The target is a response regulatory domain-containing protein from Verrucomicrobiota.

Target sequence: MKRKSHILAVDDEPIIGESIAFLLEAPHRKVVVASDGQQALALAAKEKFDIVITDHRMPRSGGLELVKKLRQRNYNGKIVILSAYLSPENIGTYEELAVDEVVGKPFDSTELRDIIADLEEEIDEAI

Starting minibinder sequence: MLDEERLDRIEKFFETVIELLREAGFEELAEEIEEAFEDFREAREEGDDTPEAYEKLADAVEKMMRAYERLKYLYEGMSDLAQ

This is the structural model for those sequences.
Amino acid sequence: MKRKSHILAVDDEPIIGESIAFLLEAPHRKVVVASDGQQALALAAKEKFDIVITDHRMPRSGGLELVKKLRQRNYNGKIVILSAYLSPENIGTYEELAVDEVVGKPFDSTELRDIIADLEEEIDEAI
Amino acid sequence: MLDEERLDRIEKFFETVIELLREAGFEELAEEIEEAFEDFREAREEGDDTPEAYEKLADAVEKMMRAYERLKYLYEGMSDLAQ
Repeated sequence: MKRKSHILAVDDEPIIGESIAFLLEAPHRKVVVASDGQQALALAAKEKFDIVITDHRMPRSGGLELVKKLRQRNYNGKIVILSAYLSPENIGTYEELAVDEVVGKPFDSTELRDIIADLEEEIDEAI
Repeated sequence: MLDEERLDRIEKFFETVIELLREAGFEELAEEIEEAFEDFREAREEGDDTPEAYEKLADAVEKMMRAYERLKYLYEGMSDLAQ
């Protein structure tokens, strides 16, 4: 029915990543969890992801560094940022890096699911 | 189909968080998470692979996550003040 959607969820607390993966569970989705930016980059080098969801604030190497490196390595898929707070400088930089959505924390599952579904539809339409 | 190993990890984690909060004296926070945790446990005991069963589990996970993220934010703020 739907083409498979490959999603990478990045959060320095593995259980939060696992919870996000559970909230997004669907037959047309494969959600992979990474616990930091280095693991996320390694996974993205081995597998093609349609959507990357990353926490903004992570120890040592945050979501901004991850997004910069993903774009430098020609990741052209969708990017969603999860954050309780973003400075105007960070917002501007994410915009320059073509981040597709910023979602506030704490978020509800309906909001996250709707954003992901909209992005999946955009991907399907872009042929 | 529900991933039982993922649900086991989620259940065990929040059970531990509740226990730790009570040991530290944060009873109101522990109770907030425990209400959602009990809903989670009840939904898992049904064992159904239906949209309704999934939504009950998802609602409980969301509530536990939201409470946990609020706690994390408060703790980080308190840590800053302690320095």

All structures and outcomes described here are computed predictions, and none has been checked by experiment.

## Variant 1: Glu55→Asn

The starting design is the first parent, meaning the best design so far. Its Glu55, on helix 3, forms a salt bridge with target Arg113. With Glu55→Asn, predicted binding is essentially unchanged, and the parent stays. Asn55 makes no lasting contact, which suggests that the salt bridge is dispensable.

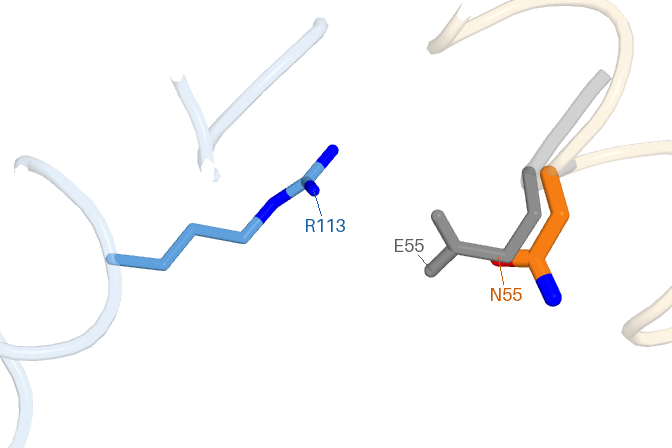
Glu55→Asn, with the old side chain in gray, the new one in orange and target Arg113 in blue. Dashes in these pictures mark polar contacts in a single prediction; the text follows the consensus of the predictions, so the two can differ.

## Variant 2: Tyr54→Asp + Glu55→Asp

Binder Tyr54 lies against target Phe22 and hydrogen-bonds to Arg113 and the backbone of Phe22 and Leu23; binder Glu55 pairs with Arg113. Making both aspartate reduces predicted binding. The variant cannot be placed reliably on the target. Since Glu55 seems dispensable, losing the tyrosine is the likelier cause.

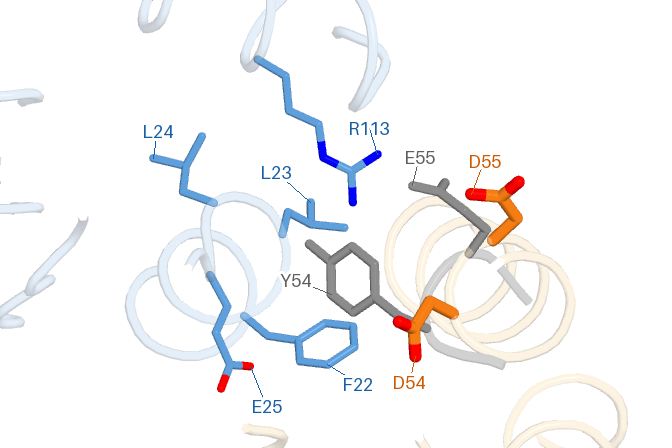
Tyr54→Asp + Glu55→Asp, with target Phe22, Leu23 and Arg113.

## Variant 3: Arg6→Ile

On binder helix 1, Arg6 touches target Phe22 and forms a salt bridge with Glu18. Isoleucine here leaves predicted affinity about the same, and is not kept. Ile6 only grazes Glu18, but shifts in nearby packing may compensate.

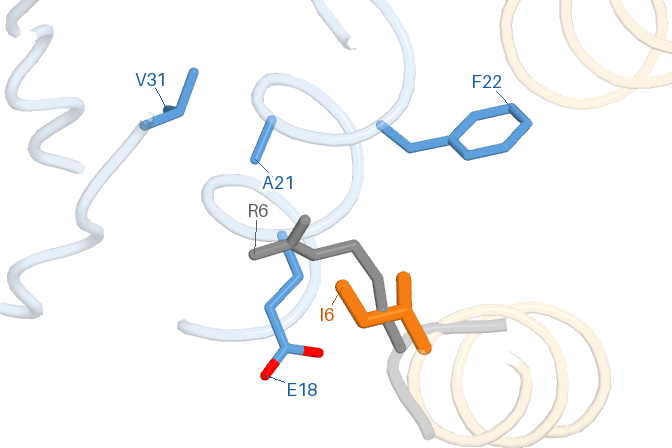
Arg6→Ile, with target Glu18, Ala21 and Phe22.

## Variant 4: Ser79→Gly

Ser79, near the end of binder helix 3, has no stable contact with the target. The predicted effect of glycine is positive, and this variant becomes the parent. Gly79 makes no contact either. Far away, binder Arg6 gains a salt bridge with target Glu25, and binder Ile10 moves from target Ile15 to Phe22, but the contacts do not explain how glycine helps.

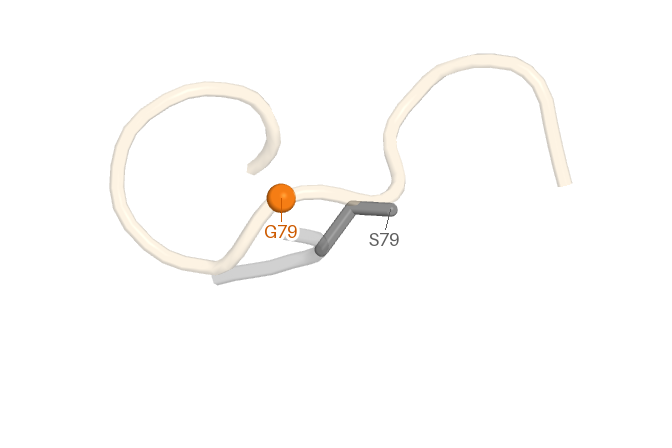
Ser79→Gly, with no target residue near enough to show.

## Variant 5: Leu2→Glu + Glu69→Phe

Binder Leu2 rests against target Phe22 and Glu25. Binder Glu69, on helix 3, touches target Ile16 and pairs with Lys105. The double change gives a poorer predicted binder. Glu2 loses contact, while Phe69 meets target Ile16, Lys105 and Pro106 but cannot form a salt bridge. Either loss could be responsible.

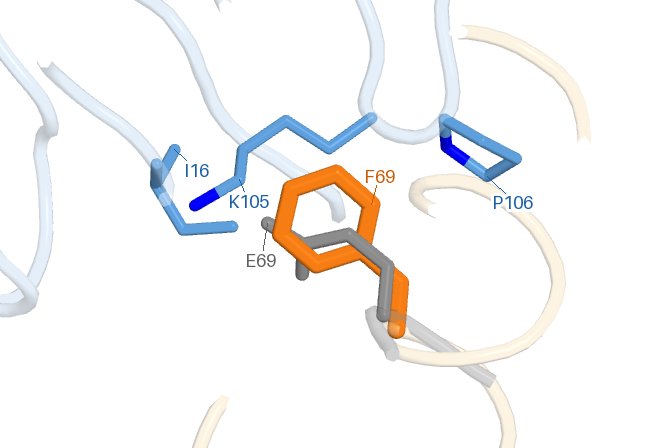
Glu69→Phe, with target Ile16, Lys105 and Pro106.

## Variant 6: Val17→Glu + Met64→Ile

Val17 on binder helix 1 contacts target Ile15, and Met64 on helix 3 brushes target Ile15 and Ser19. Predicted affinity decreases when both are replaced. Neither new residue keeps a steady contact. A charged glutamate probably suits the nonpolar Ile15 poorly, though the branched isoleucine may also disturb the binder's packing.

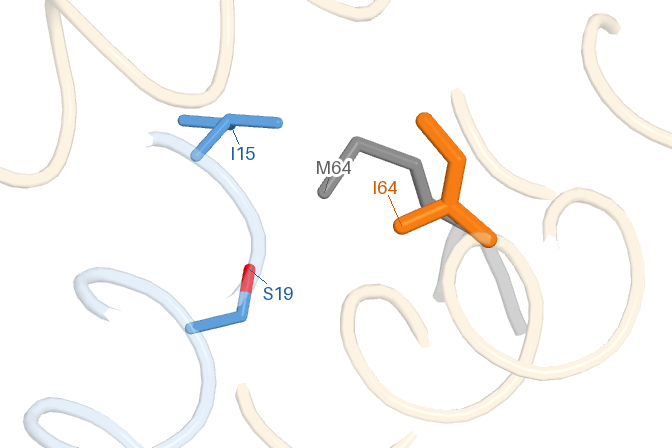
Met64→Ile, with target Ile15 and Ser19.

## Variant 7: Phe13→Met + Arg66→His

Phe13 on binder helix 1 covers target Pro14, Ile15 and Glu18. Arg66 on helix 3 touches target Pro106 and hydrogen-bonds to the Phe107 backbone. Predicted binding is improved, and both changes carry forward. Met13 still reaches Ile15 and Glu18, and His66 keeps the arginine's contacts. Flexible methionine or compact histidine may fit more easily, but their contributions cannot be separated.

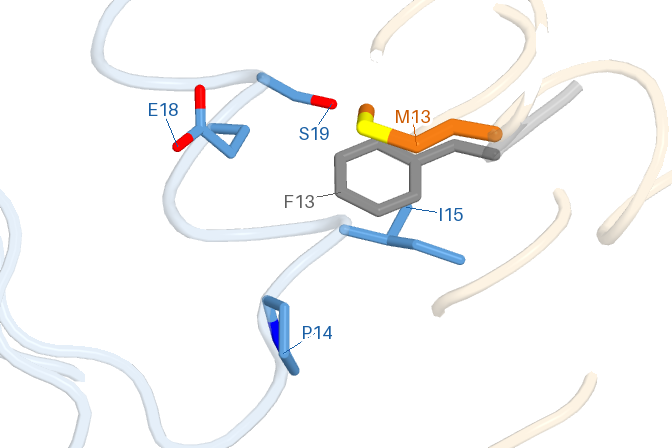
Phe13→Met, with target Pro14, Ile15 and Glu18.

## Variant 8: Leu2→Glu + Tyr68→Trp

Binder Leu2 touches target Phe22 and Glu25, while Tyr68 on helix 3 hydrogen-bonds to target Glu13 and lies over Ile15 and Ile16. Together the changes have a negative predicted effect. Trp68 preserves the tyrosine's contacts, whereas Glu2 again has none. Suspicion falls on Leu2→Glu, which trades nonpolar packing for a charge near acidic Glu25, although this variant does not isolate it.

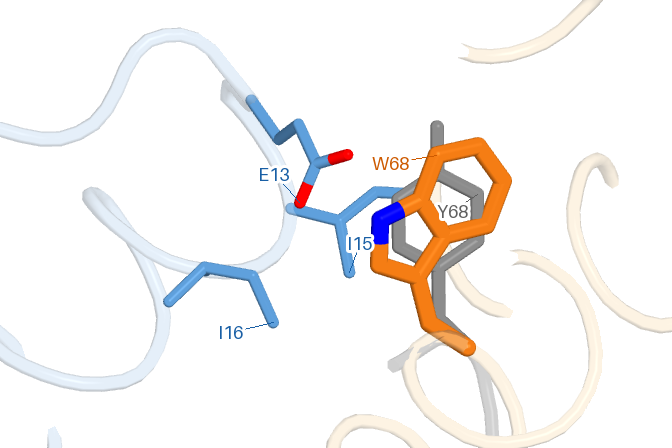
Tyr68→Trp, with target Glu13, Ile15 and Ile16.

## Variant 9: Arg6→Asn + Glu55→Tyr

In this parent, Arg6 pairs with target Glu25, touches Phe22 and hydrogen-bonds to the Ala21 backbone; binder Glu55 pairs with target Arg113. Predicted binding is reduced. Neither replacement engages the target. Each position has tolerated a single change in the starting design, so the cost may reflect the combined loss, these particular side chains or the newer contacts of Arg6.

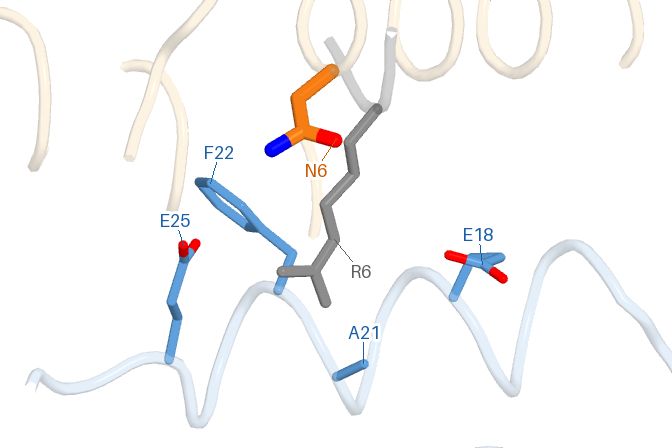
Arg6→Asn, with target Ala21, Phe22 and Glu25.

## Variant 10: Glu55→Asp + Lys72→Arg

On binder helix 3, Glu55 forms a salt bridge with target Arg113, and Lys72 with target Asp12 and Glu13. These charge-preserving changes are about neutral for predicted binding, so the parent stays. Binder Asp55 scarcely reaches Arg113, while Arg72 pairs with the target's Asp11, Asp12 and Asp55. Rearranging these salt bridges appears to bring no net gain.

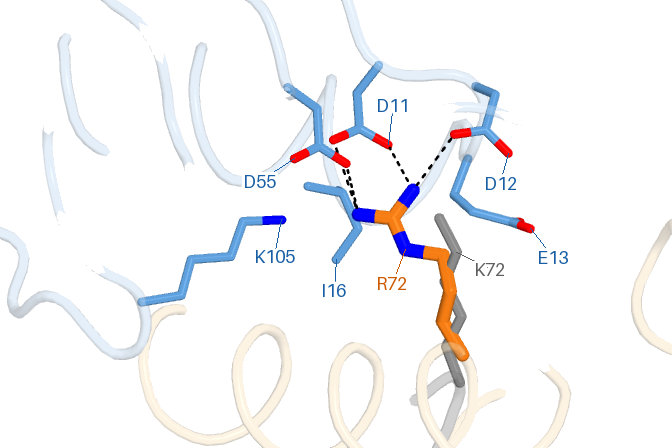
Lys72→Arg, with target Asp11, Asp12, Glu13 and Asp55.

## Variant 11: Asp3→Asn

Asp3 lies in the binder's opening loop, without a persistent target contact. Removing its charge leaves predicted affinity much as it was, and the change is not kept. Asn3 also stays clear of the target, consistent with a peripheral position.

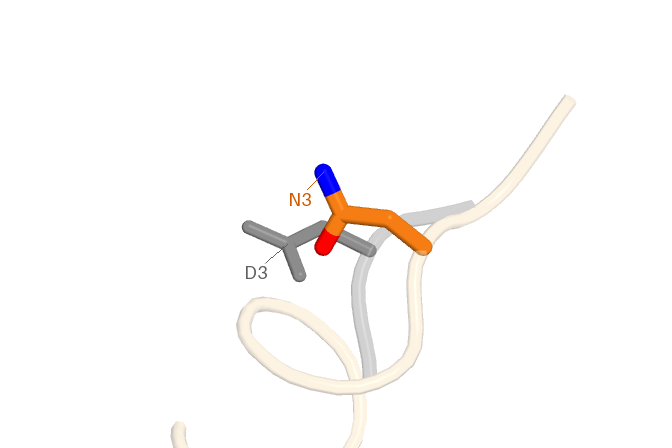
Asp3→Asn, with no target residue close enough to appear.

## Variant 12: Val61→Ser

Val61 on binder helix 3 nestles among target Ser19, Phe22 and Leu23. With serine, predicted affinity decreases sharply, and no reliable bound arrangement emerges. A small polar side chain probably leaves this largely hydrophobic patch unfilled, which marks Val61 as a likely anchor.

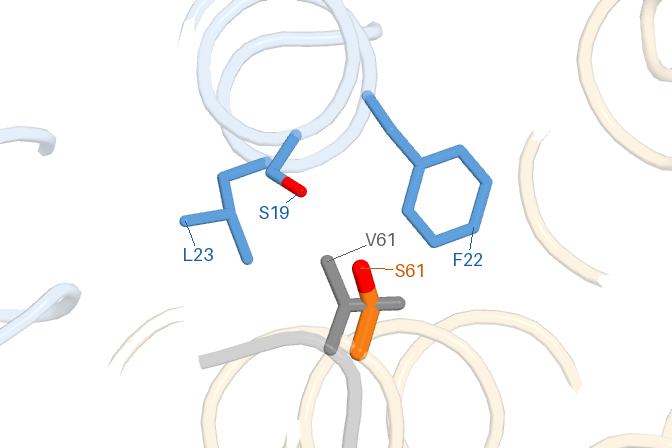
Val61→Ser, with target Ser19, Phe22 and Leu23.

## Variant 13: Met65→Glu

One helical turn along, binder Met65 spans target Ile16, Ser19, Leu23 and Phe107. The predicted effect of glutamate is negative. Glu65 touches only Ser19, and binder Glu62 loses a hydrogen bond to target Ser109. Burying a carboxylate among nonpolar groups is costly, which is the likely explanation.

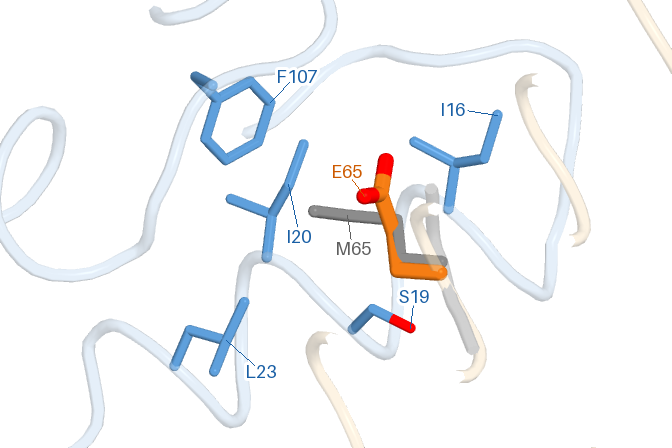
Met65→Glu, with target Ile16, Ser19, Leu23 and Phe107.

## Variant 14: Tyr54→Asn + Leu57→Ile

Binder Tyr54 and Leu57 both press against target Phe22; the tyrosine also touches Glu25 and hydrogen-bonds to Arg113 and the target backbone. The variant is a poorer predicted binder. Ile57 still meets Phe22, but Asn54 makes no contact, and binder Leu2 loses its packing too. As in variant 2, a short polar residue seems unable to replace the tyrosine, though the accompanying change may contribute.

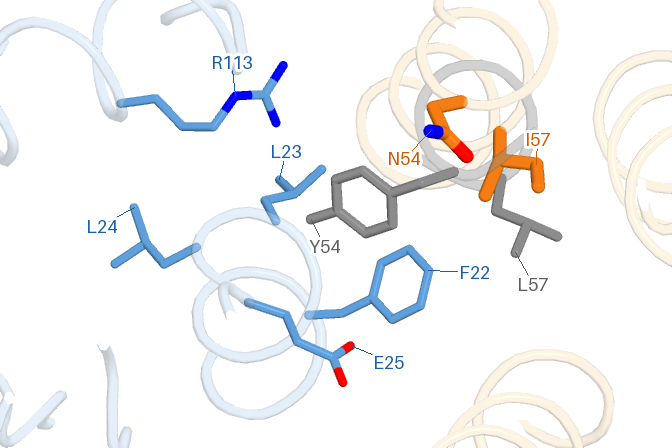
Tyr54→Asn + Leu57→Ile, with target Phe22, Leu23, Glu25 and Arg113.

## Variant 15: Arg6→His + Glu62→Phe

Binder Arg6 engages target Ala21, Phe22 and Glu25. Glu62 on helix 3 touches target Asp108 and hydrogen-bonds to the side chain and backbone of Ser109. Changing both reduces predicted binding. His6 keeps Phe22 but offers Glu25 only a hydrogen bond, and Phe62 spreads over target Leu23, Phe107, Asp108, Ser109 and Leu112. The broader packing apparently fails to repay the lost polar interactions.

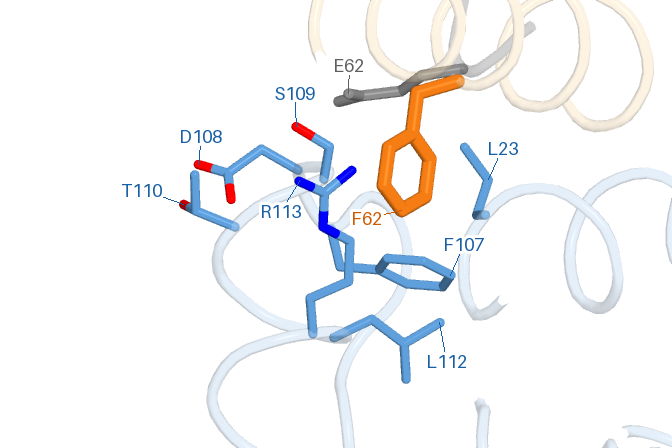
Glu62→Phe, with target Leu23, Phe107, Asp108, Ser109 and Leu112.

## Variant 16: Leu57→Ser + Met65→Glu

Binder Leu57 contacts target Phe22, and binder Met65 lies among target Ile16, Ser19, Leu23 and Phe107. The predicted effect is strongly negative. Ser57 still touches Phe22, and Glu65 reaches Ile16, Ser19 and Phe107, but polar groups probably match these surfaces badly. The drop exceeds that for Met65→Glu alone, suggesting that a hydrophobic residue at 57 matters too.

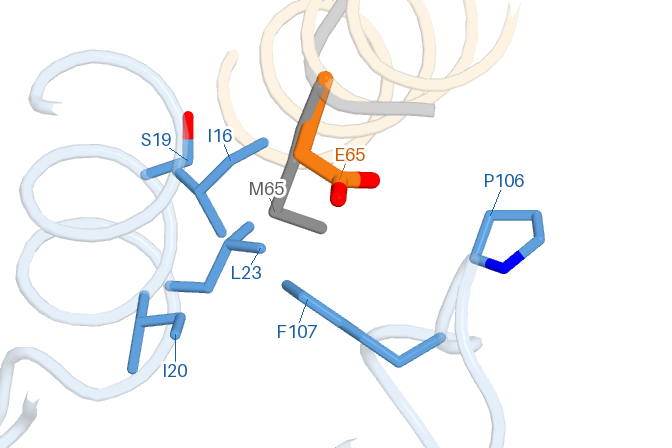
Met65→Glu, with target Ile16, Ser19, Leu23 and Phe107.

## Variant 17: Ala58→Arg + Lys72→Leu

On binder helix 3, Ala58 only skims target Phe22, Leu23 and Arg113, while Lys72 pairs with target Asp12 and Glu13. Predicted affinity increases, and both changes are kept. Arg58 lies against Leu23 and Arg113 despite the like charge, and Leu72 touches Glu13 without a salt bridge. Binder Tyr54 loses its contacts with target Phe22. The long arginine may fill space that alanine leaves open, but either change could supply the gain.

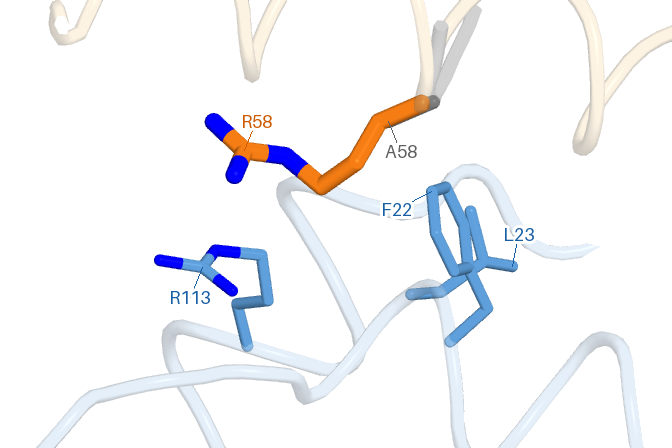
Ala58→Arg, with target Phe22, Leu23 and Arg113.

## The final design

Variant 17 is the best overall and a far better predicted binder than the start. It carries Phe13→Met + Ala58→Arg + Arg66→His + Lys72→Leu + Ser79→Gly, and its interface is modelled with confidence.

Final sequence: MLDEERLDRIEKMFETVIELLREAGFEELAEEIEEAFEDFREAREEGDDTPEAYEKLRDAVEKMMHAYERLLYLYEGMGDLAQ

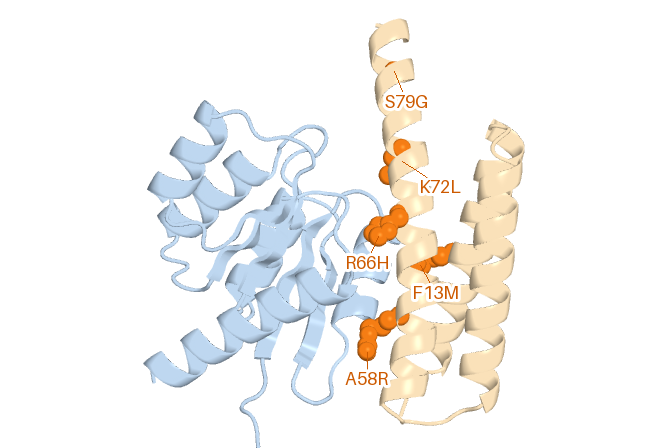
The final complex, with the target in pale blue, the binder in pale orange and side chains that differ from the start as orange spheres.

## What this target wants

Above all, the predictions favor a hydrophobic stripe on binder helix 3, where Leu57, Val61 and Met65 together cover target Ile16, Ser19, Phe22, Leu23 and Phe107. Helix 1 extends this surface, placing Leu7 and Ile10 on target Phe22, and Met13 and Val17 on target Ile15.

Around that core, the favored design has specific polar partners: binder Arg6 for target Glu25, Arg9 for Glu18, Glu62 for Ser109, His66 for the Phe107 backbone, Tyr68 for Glu13 and Glu69 for Lys105. Their individual worth is less certain. Salt bridges from binder positions 55 and 72 appear optional, and arginine at 58 with leucine at 72 is favored as a pair. Glycine at 79 is favored for no evident reason.

The predictions argue most clearly against polar or charged residues at binder positions 57, 61 and 65. More tentatively, because the evidence comes from paired changes, they disfavor glutamate at 2 or 17, short polar residues at 54, and phenylalanine in place of the glutamates at 62 and 69.